A minibinder against a bacterial ArsR family transcriptional regulator

The starting design was a 70-residue binder with three helices, set against a bacterial ArsR family transcriptional regulator.

Target: MSKLIEKFREKHKNVSSSKLVDEYYDLLSRIQECKKAKEFKKMLRYCQKSISLLEPLIEQTKKEFGVFDIRSIPAIEIGSIFWAIYGDEAQLLNLKEIIEFFPELEPWKKTIEKAFLMKDLAQRIYQYVKDNEGCLQKELKKALGVNEGRLISNVVYYMELVGKLERKKMGNTYALFCKIPPY

Starting binder: MSEAEKILKKRLKEALEQLKNSDDPEAKEFSDDFSEVIDDDDDDDDDDDERFFFYFMMLLQIKKVLKKSK

The predicted pose of the binder on its target:
């Protein structure tokens, strides 16, 4: 977010604007602020609110421009990852229904499919590490019989970020330990 | 670049030109300040959806200002 944009908005806050588009834009900022501050549960509440605005937002965008083909929806992209890592199947199923209902959200079908894979993998990694404290991250691919080494690395990163795992640097890999989730 | 973004940029440019030609000093100040924001914007980072919705919000604000002046 540009500091110049923030200064501009404050100076011109009395100029009339669309309530819907303004609220959606502010939610984008709130999601990023919470992510930076590592307030992930609060971040996910903003993600849920942002997703609830998608139907009228799609309608207004199509009214103005004839199409809704934007390239990124952070609430879906960030929300799907963190709901997956927290194991929140109910939220992932709700998100899947929304994505499947709106044709304009077709590009995010792979995103939600990946989120379910991440949820399954996070559960399997946690159990394996619990049973094998101190195992090496590089061993997970073979141990779990999974070919997606990059996906494993991503899942482990997010599990550490939310406090489910701890990593200790061991040369070019990490030793993994479970943490009792504070959530 | 998405099609919505191409249309947005075109309409924003057109709306900004109309705003610059306004007799309203408040509208001119808004136009000058917004032009500074656009000039500072890095075109190489066109993937930012925050930028799209910021400009979408601005377009709608400008359209309301221009409608009010009629």
């Amino acid at each position: 977010m540009s500091k110049l944009i923030e200064k501009f908005r404050e100076k011109h806050k009395n100029v009339s604007s669309s309530k819907l588009v303004d609220e959606y834009y502010d939610l984008l900022s709130r999601i990023q602020e919470c992510k930076k501050a590592k307030e992930f549960k609060k971040m996910l509440r903003y993600c849920q609110k942002s997703i609830s605005l998608l139907e009228p937002l799609i309608e207004q965008t199509k009214k103005e421009f004839g199409v809704f083909d934007i390239r990124s929806i952070p609430a879906i992209e960030i929300g799907s990852i963190f709901w997956a890592i927290y194991g929140d199947e109910a939220q992932l199923l709700n998100l899947k229904e929304i994505i499947e209902f709106f044709p304009e959200l077709e590009p995010w079908k792979k995103t939600i499919e990946k989120a379910f894979l991440m949820k399954d993998l996070a559960q399997r990694i946690y159990q394996y590490v619990k049973d094998n404290e101190g195992c090496l991250q590089k061993e997970l691919k073979k141990a779990l019989g999974v070919n997606e080494g990059r996906l494993i690395s991503n899942v482990v990163y997010y599990m550490e970020l939310v406090g489910k795992l701890e990593r200790k640097k061991m040369g070019n890999t990490y030793a993994l330990f479970c943490k009792i989730p504070p959530y | 670049m998405s099609e919505a973004e191409k249309i947005l940029k075109k309409r924003l440019k057109e709306a900004l030109e109309q705003l610059k030609n306004s007799d309203d000093p408040e509208a001119k100040e808004f136009s000058d300040d917004f032009s500074e924001v656009i000039d500072d914007d890095d075109d190489d980072d066109d993937d930012d959806d925050e930028r799209f919705f910021f400009y979408f919000m601005m377009l709608l604000q400008i359209k309301k200002v221009l409608k009010k002046s009629k």

The binder's first helix lay against the target's F65 and the loop through D69, while its second covered target L4, F8, K11 and H12. An acidic loop led into the third helix, whose phenylalanines and methionines spread across target F8, V21, Y24, Y25, F65 and I70. All structures and outcomes here were computed, and none has been confirmed by experiment. Mutations always refer to the binder, and the residues they touch belong to the target.

The first trial was F30->L + F54->T + K64->A. F30 had packed on target F8, H12 and V15, and F54 on I5, F8, R9 and Y25, while K64 hydrogen-bonded to S16 and S17. Predicted association was strongly disfavored relative to the starting design, which was retained. The variant could not be placed reliably. Shrinking F54 plausibly emptied a hydrophobic patch, though the three changes were not separated.

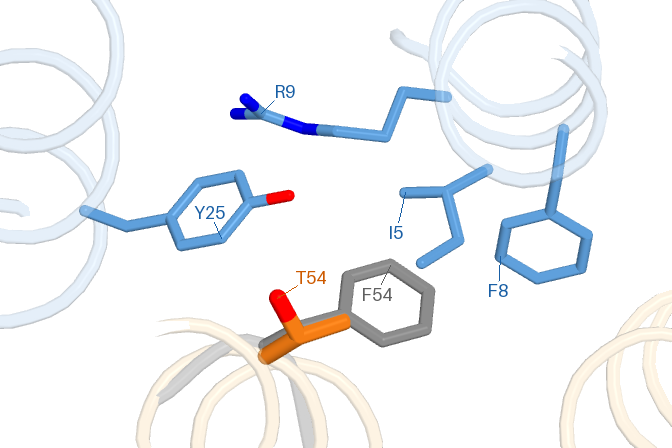
F54->T, laid onto the earlier pose, beside target I5, F8, R9 and Y25, with the old side chain gray, the new one orange and the target blue. Throughout, dashed lines are the polar contacts of just the one model drawn; the text follows the consensus of the predictions, so the two can differ.

Next came A4->T + L60->F + K64->N. A4 had touched target F65 and the main chain bonded to D69, L60 only grazed the surface near S18 and Q60, and K64 bonded to S16 and S17. Predicted binding improved, and all three were carried forward. T4 packed on target F65 and I70 and added hydrogen bonds to V67 and D69, F60 lay on S17, S18 and Q60, and N64 bonded to the S16 backbone. Threonine's methyl and hydroxyl seem well matched to a loop offering both greasy and polar partners, although the credit is shared.

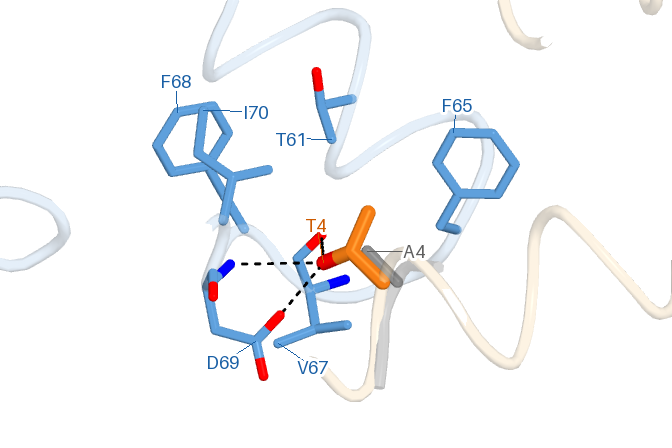
A4->T beside target F65, V67, D69 and I70.

In S2->W + T4->S + L59->I, the binder's S2 had rested on target D69, T4 had gripped the same loop, and L59 had packed on E64 and F65. The changes lowered predicted affinity and were dropped. W2 reached target R71 and I59 kept F65, but S4 hardly met the loop. Threonine's methyl may have been holding its hydroxyl in position.

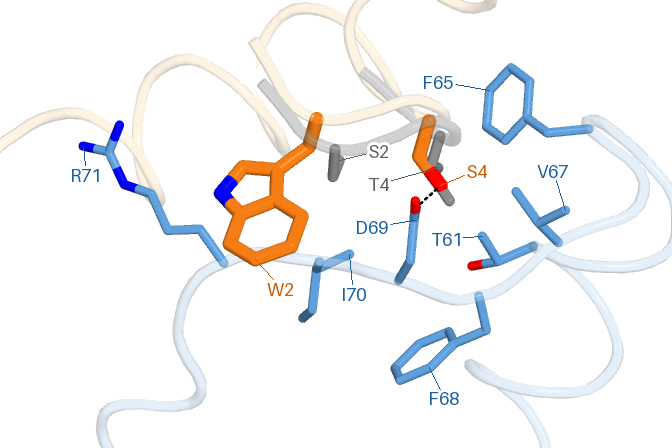
T4->S and S2->W beside target F65, V67, D69 and R71.

E50->K changed a third-helix glutamate that had packed on target L28. The binder was predicted to bind more tightly and became the best design so far. K50 lay along target Y25, L28 and S29 and hydrogen-bonded to S29 and Q32. Lysine probably suits this spot because its long stem covers nonpolar surface while its amine reaches polar groups beyond.

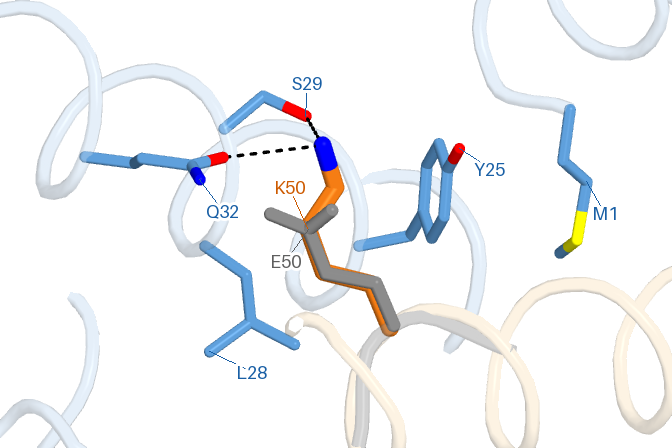
E50->K beside target Y25, L28, S29 and Q32.

The following trial combined F34->Y + K50->E + Q61->H. F34 had touched target F8, K50 had made the contacts just described, and Q61 had bonded to the backbone of H12 and V15. Predicted affinity fell sharply, and the variant was discarded. Y34 still touched target F8, but E50 scarcely reached its neighbors and H61 packed on V15 and S16 without the backbone bonds. Undoing the lysine's gain likely explains part of the fall.

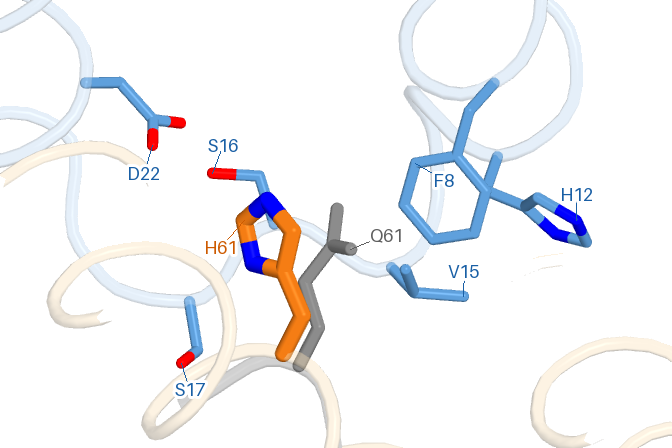
Q61->H beside target H12, V15, S16 and S17.

Then came E3->D + D47->N + F56->L. E3 had packed on target V67, D47 had bonded to Q32, and F56 had sat among V21, T61, E64 and F65. The modelled association was weaker than for the best design so far, so none was kept. N47 preserved its bond, but D3 lost target V67 and sat close to the like-charged D69, and L56 no longer reached T61 or E64. Either repulsion or poorer filling could be responsible.

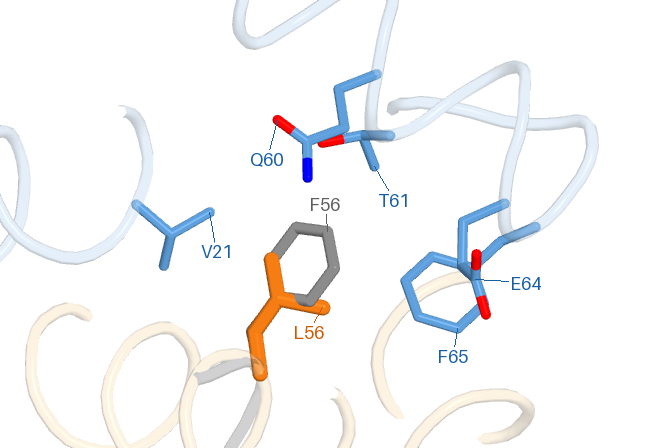
F56->L beside target V21, T61, E64 and F65.

In D40->Y + K50->Q + F54->W, D40 had touched target L4, K50 had bonded to S29 and Q32, and F54 had covered I5, F8, R9 and Y25. The prediction was a step back, and the set was left behind. Y40 and W54 found no new partners for their bulk, while Q50 kept the bond to target S29 but lost Q32. That again suggests lysine's reach matters.

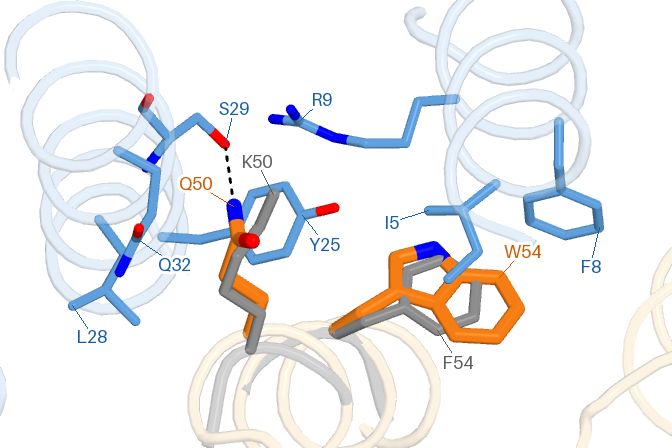
K50->Q and F54->W beside target F8, Y25, S29 and Q32.

I7->E replaced a first-helix isoleucine that had packed on target F65. It cut predicted affinity severely and was rejected. E7 still lay on that ring, and the binder's E3 lost target V67. The likely cost was pressing a carboxylate, which needs water or polar partners, against a hydrophobic surface.

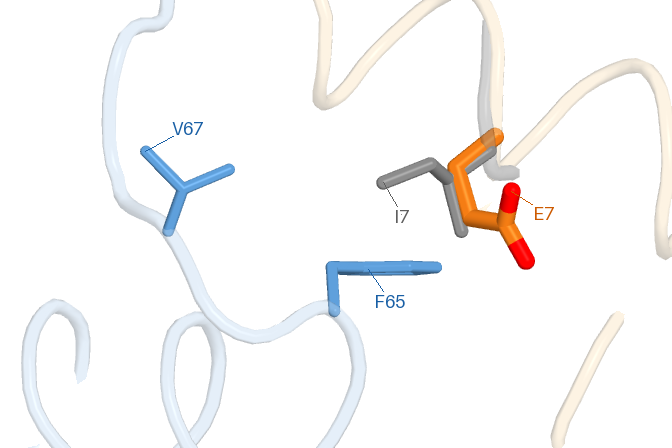
I7->E beside target F65 and V67.

S2->T altered the binder serine that now both packed on and hydrogen-bonded to target D69. The variant was expected to bind much as before, and serine stayed. T2 made the same contacts, so its extra methyl apparently added little.

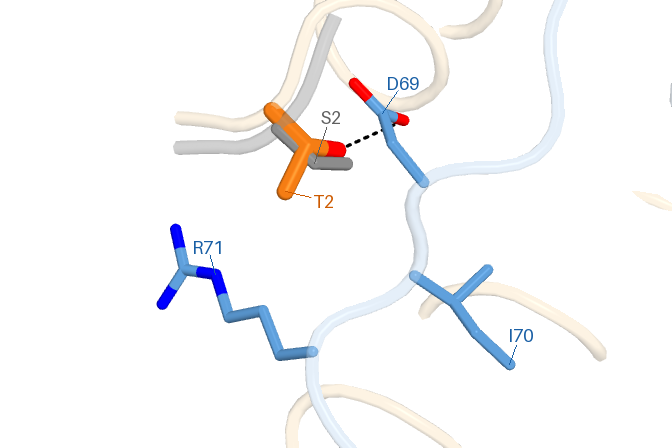
S2->T beside target D69, I70 and R71.

The next trial was S2->N + F34->K + M57->A. The binder's S2 had bonded to target D69, F34 had touched F8, and M57 had stretched across R9, V21, D22 and Y25. Predicted affinity dropped steeply, and nothing was kept. No dependable pose emerged. A cavity at position 57 or a charge beside target F8 could be at fault, but there were no contacts to decide between them.

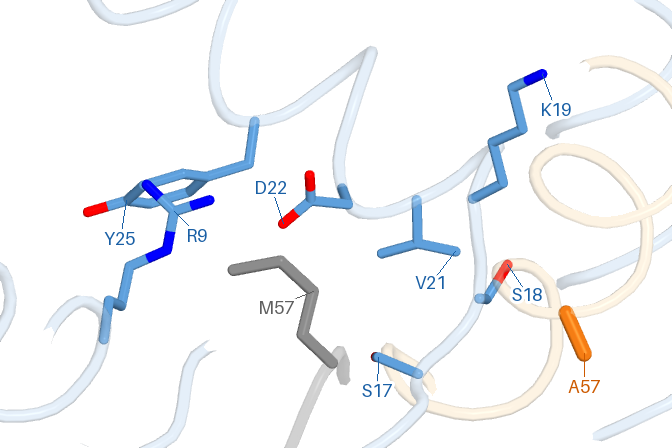
M57->A, laid onto the earlier pose, beside target R9, V21, D22 and Y25.

F30->L was then tried alone, at the ring that covered target F8, H12 and V15. Predicted association was on par with the best design so far, which stood. L30 kept target F8 and H12 and gave up V15. A smaller hydrophobe seems sufficient here, which points to the other two mutations in the first trial.

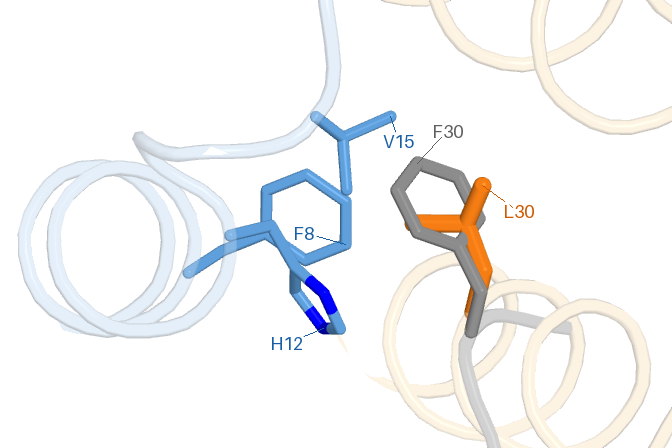
F30->L beside target F8, H12 and V15.

Q61->K replaced the glutamine that bonded to the backbone of target H12 and V15 and packed on V15 and S17. The prediction showed no real change, and glutamine remained. K61 reproduced those contacts, suggesting that either flexible donor can serve these backbone carbonyls.

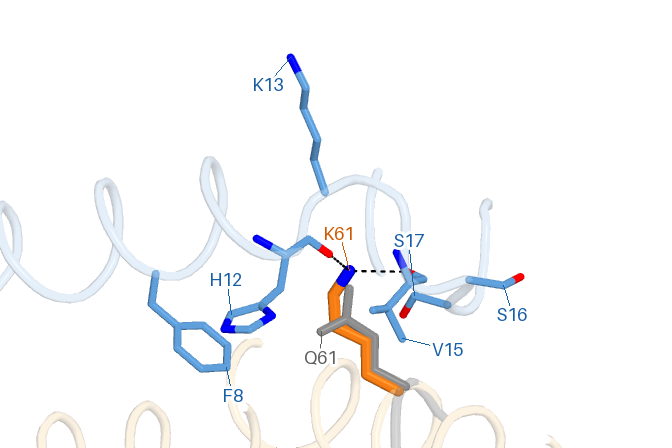
Q61->K beside target H12, V15 and S17.

In F30->L + F56->Y + M57->Q, F30 had covered target F8, H12 and V15, F56 had packed on V21, T61, E64 and F65, and M57 on R9, V21, D22 and Y25. Together they raised predicted affinity and were carried forward. Y56 retained most of the ring's packing and added hydrogen bonds to target Q60 and T61. Q57 still lay on V21 and Y25 but also bonded to R9 and D22. Since L30 alone had been neutral, the gain probably came from one or both of these polar tips.

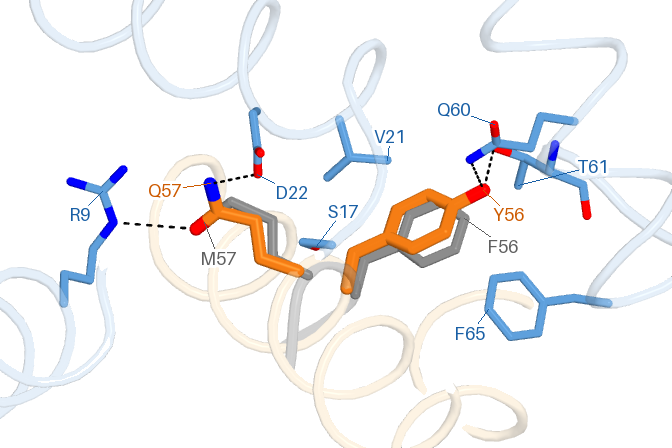
F56->Y and M57->Q beside target R9, D22, Q60 and T61.

F34->S + D46->M + D49->A followed. F34 had touched target F8, D46 in the acidic loop had touched the target's M1, and D49 had bonded to S72 and packed on P74. Binding was predicted to tighten, making this the best design so far. M46 settled on target I5 and Y25, A49 kept P74, and S34 all but left F8. New hydrophobic cover and less acidic charge near the interface may have outweighed the lost contacts, though no single change can be credited.

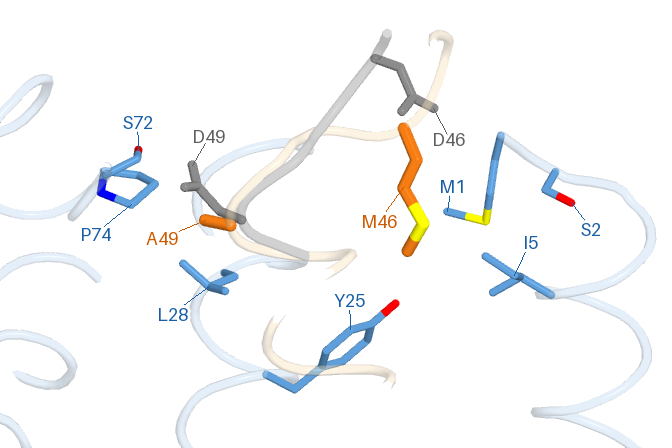
D49->A and D46->M beside target I5, Y25, S72 and P74.

Next was V37->E + D40->Q + F53->M. V37 had packed on target L4 and F8, D40 on L4, and F53 on Y24, L28, L57 and I70. Predicted affinity was greatly lowered, and the variant was set aside. E37 touched only target F8, Q40 drew away from L4, and M53 shifted toward V21, Y24 and Y25. Both the charge on a hydrophobic patch and the missing ring were possible causes.

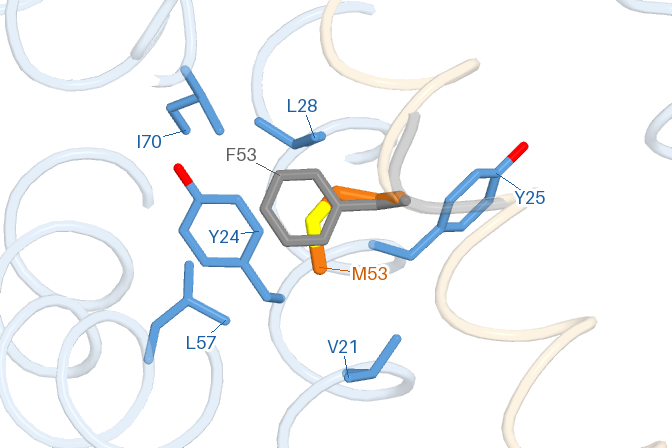
F53->M beside target V21, Y24, Y25, L28, L57 and I70.

F53->A then removed, on its own, the side chain that spanned target Y24, L28, L57 and I70. The modelled association was about equal to that of the best design so far, and phenylalanine stayed. A53 touched only target Y25, while the binder's A49 picked up L28 and S72. The contacts hardly explain such tolerance, but it makes V37->E the stronger suspect in the preceding trial.

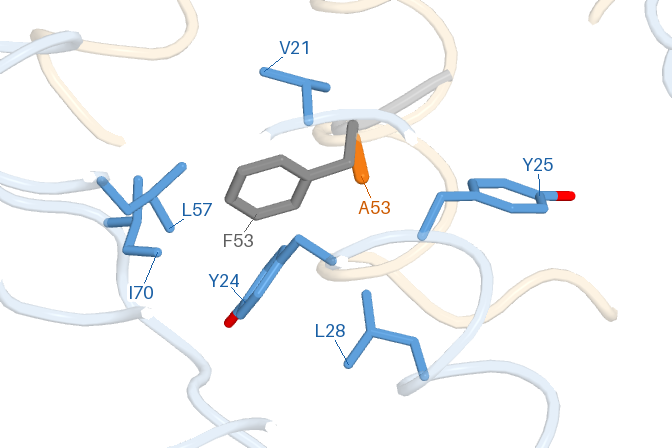
F53->A beside target Y24, Y25, L28, L57 and I70.

In E29->D + D43->I + Q61->M, E29 had formed a salt bridge with target K11, D43 had bonded to the backbone of the target's S2, and Q61 to that of H12 and V15. Predicted binding hardly moved, and the set was not adopted. D29 kept the bridge, I43 packed on target I5, and M61 on F8, H12, V15 and S17. Added packing may have offset the lost hydrogen bonds.

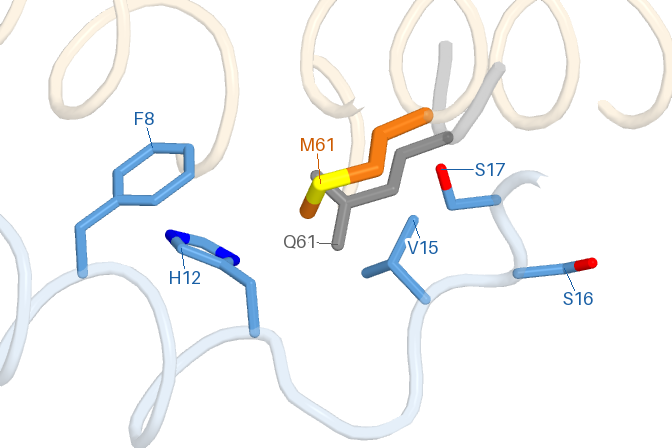
Q61->M beside target F8, H12, V15 and S17.

M1->V + D43->W + Y56->E changed the binder's first residue, which had a main-chain bond to target R71, along with D43, bonded to the target's S2, and Y56, bonded to Q60 and T61. These reduced predicted affinity and were dropped. V1 only brushed target R71, W43 found no stable partner, and the binder's M46 lost I5. E56 stayed on target V21 and F65 without tyrosine's hydrogen bonds, probably another poorly placed carboxylate.

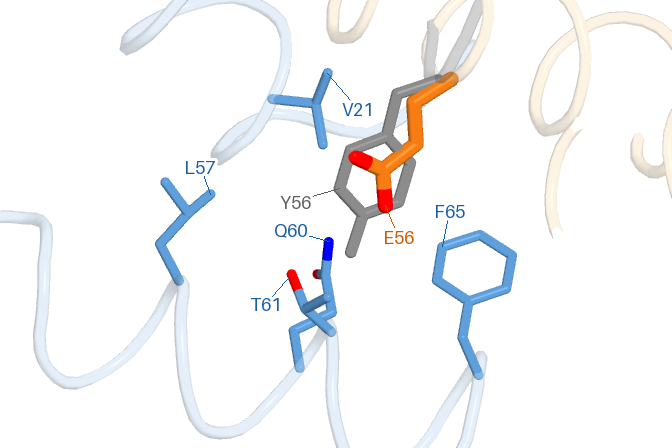
Y56->E beside target V21, Q60, T61 and F65.

The best design overall therefore carried A4->T + F30->L + F34->S + D46->M + D49->A + E50->K + F56->Y + M57->Q + L60->F + K64->N. Its interface was modelled with confidence, and its predicted binding was far better than that of the start.

Final binder: MSETEKILKKRLKEALEQLKNSDDPEAKELSDDSSEVIDDDDDDDMDDAKRFFFYYQMLFQIKNVLKKSK

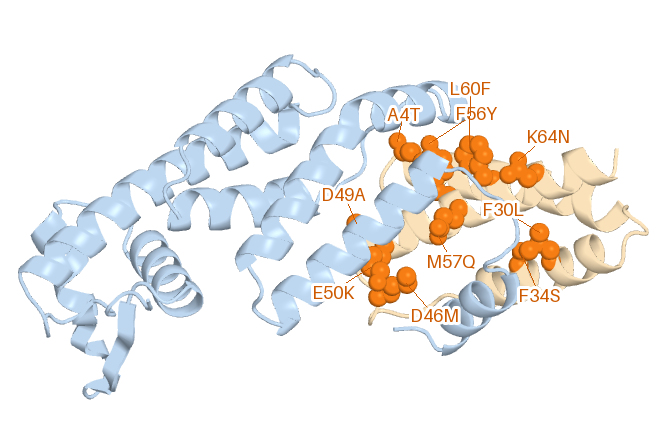
The final complex, with the target pale blue, the binder pale orange and the side chains that differ from the start as orange spheres.

For this target, the predictions favor hydrophobic cover edged with hydrogen bonds. The clearest preferences, from single mutations, are isoleucine over glutamate at binder position 7, against target F65, and lysine at 50, crossing Y25 and L28 to reach S29 and Q32. Grouped mutations suggest valine at 37 and phenylalanine at 54 around target F8, threonine at 4 for the V67 to I70 loop, tyrosine at 56 for Q60 and T61, and glutamine at 57 for D22. Methionine at 46 and phenylalanine at 60 may extend the cover. Positions 30, 53 and 61 tolerated substitution, and position 2 accepted serine or threonine. The predictions argue against carboxylates on the hydrophobic patches at target F65 and, less certainly, F8, and they caution against crowding target D69 with like charge or shrinking binder residues 4, 54, 56 and 57.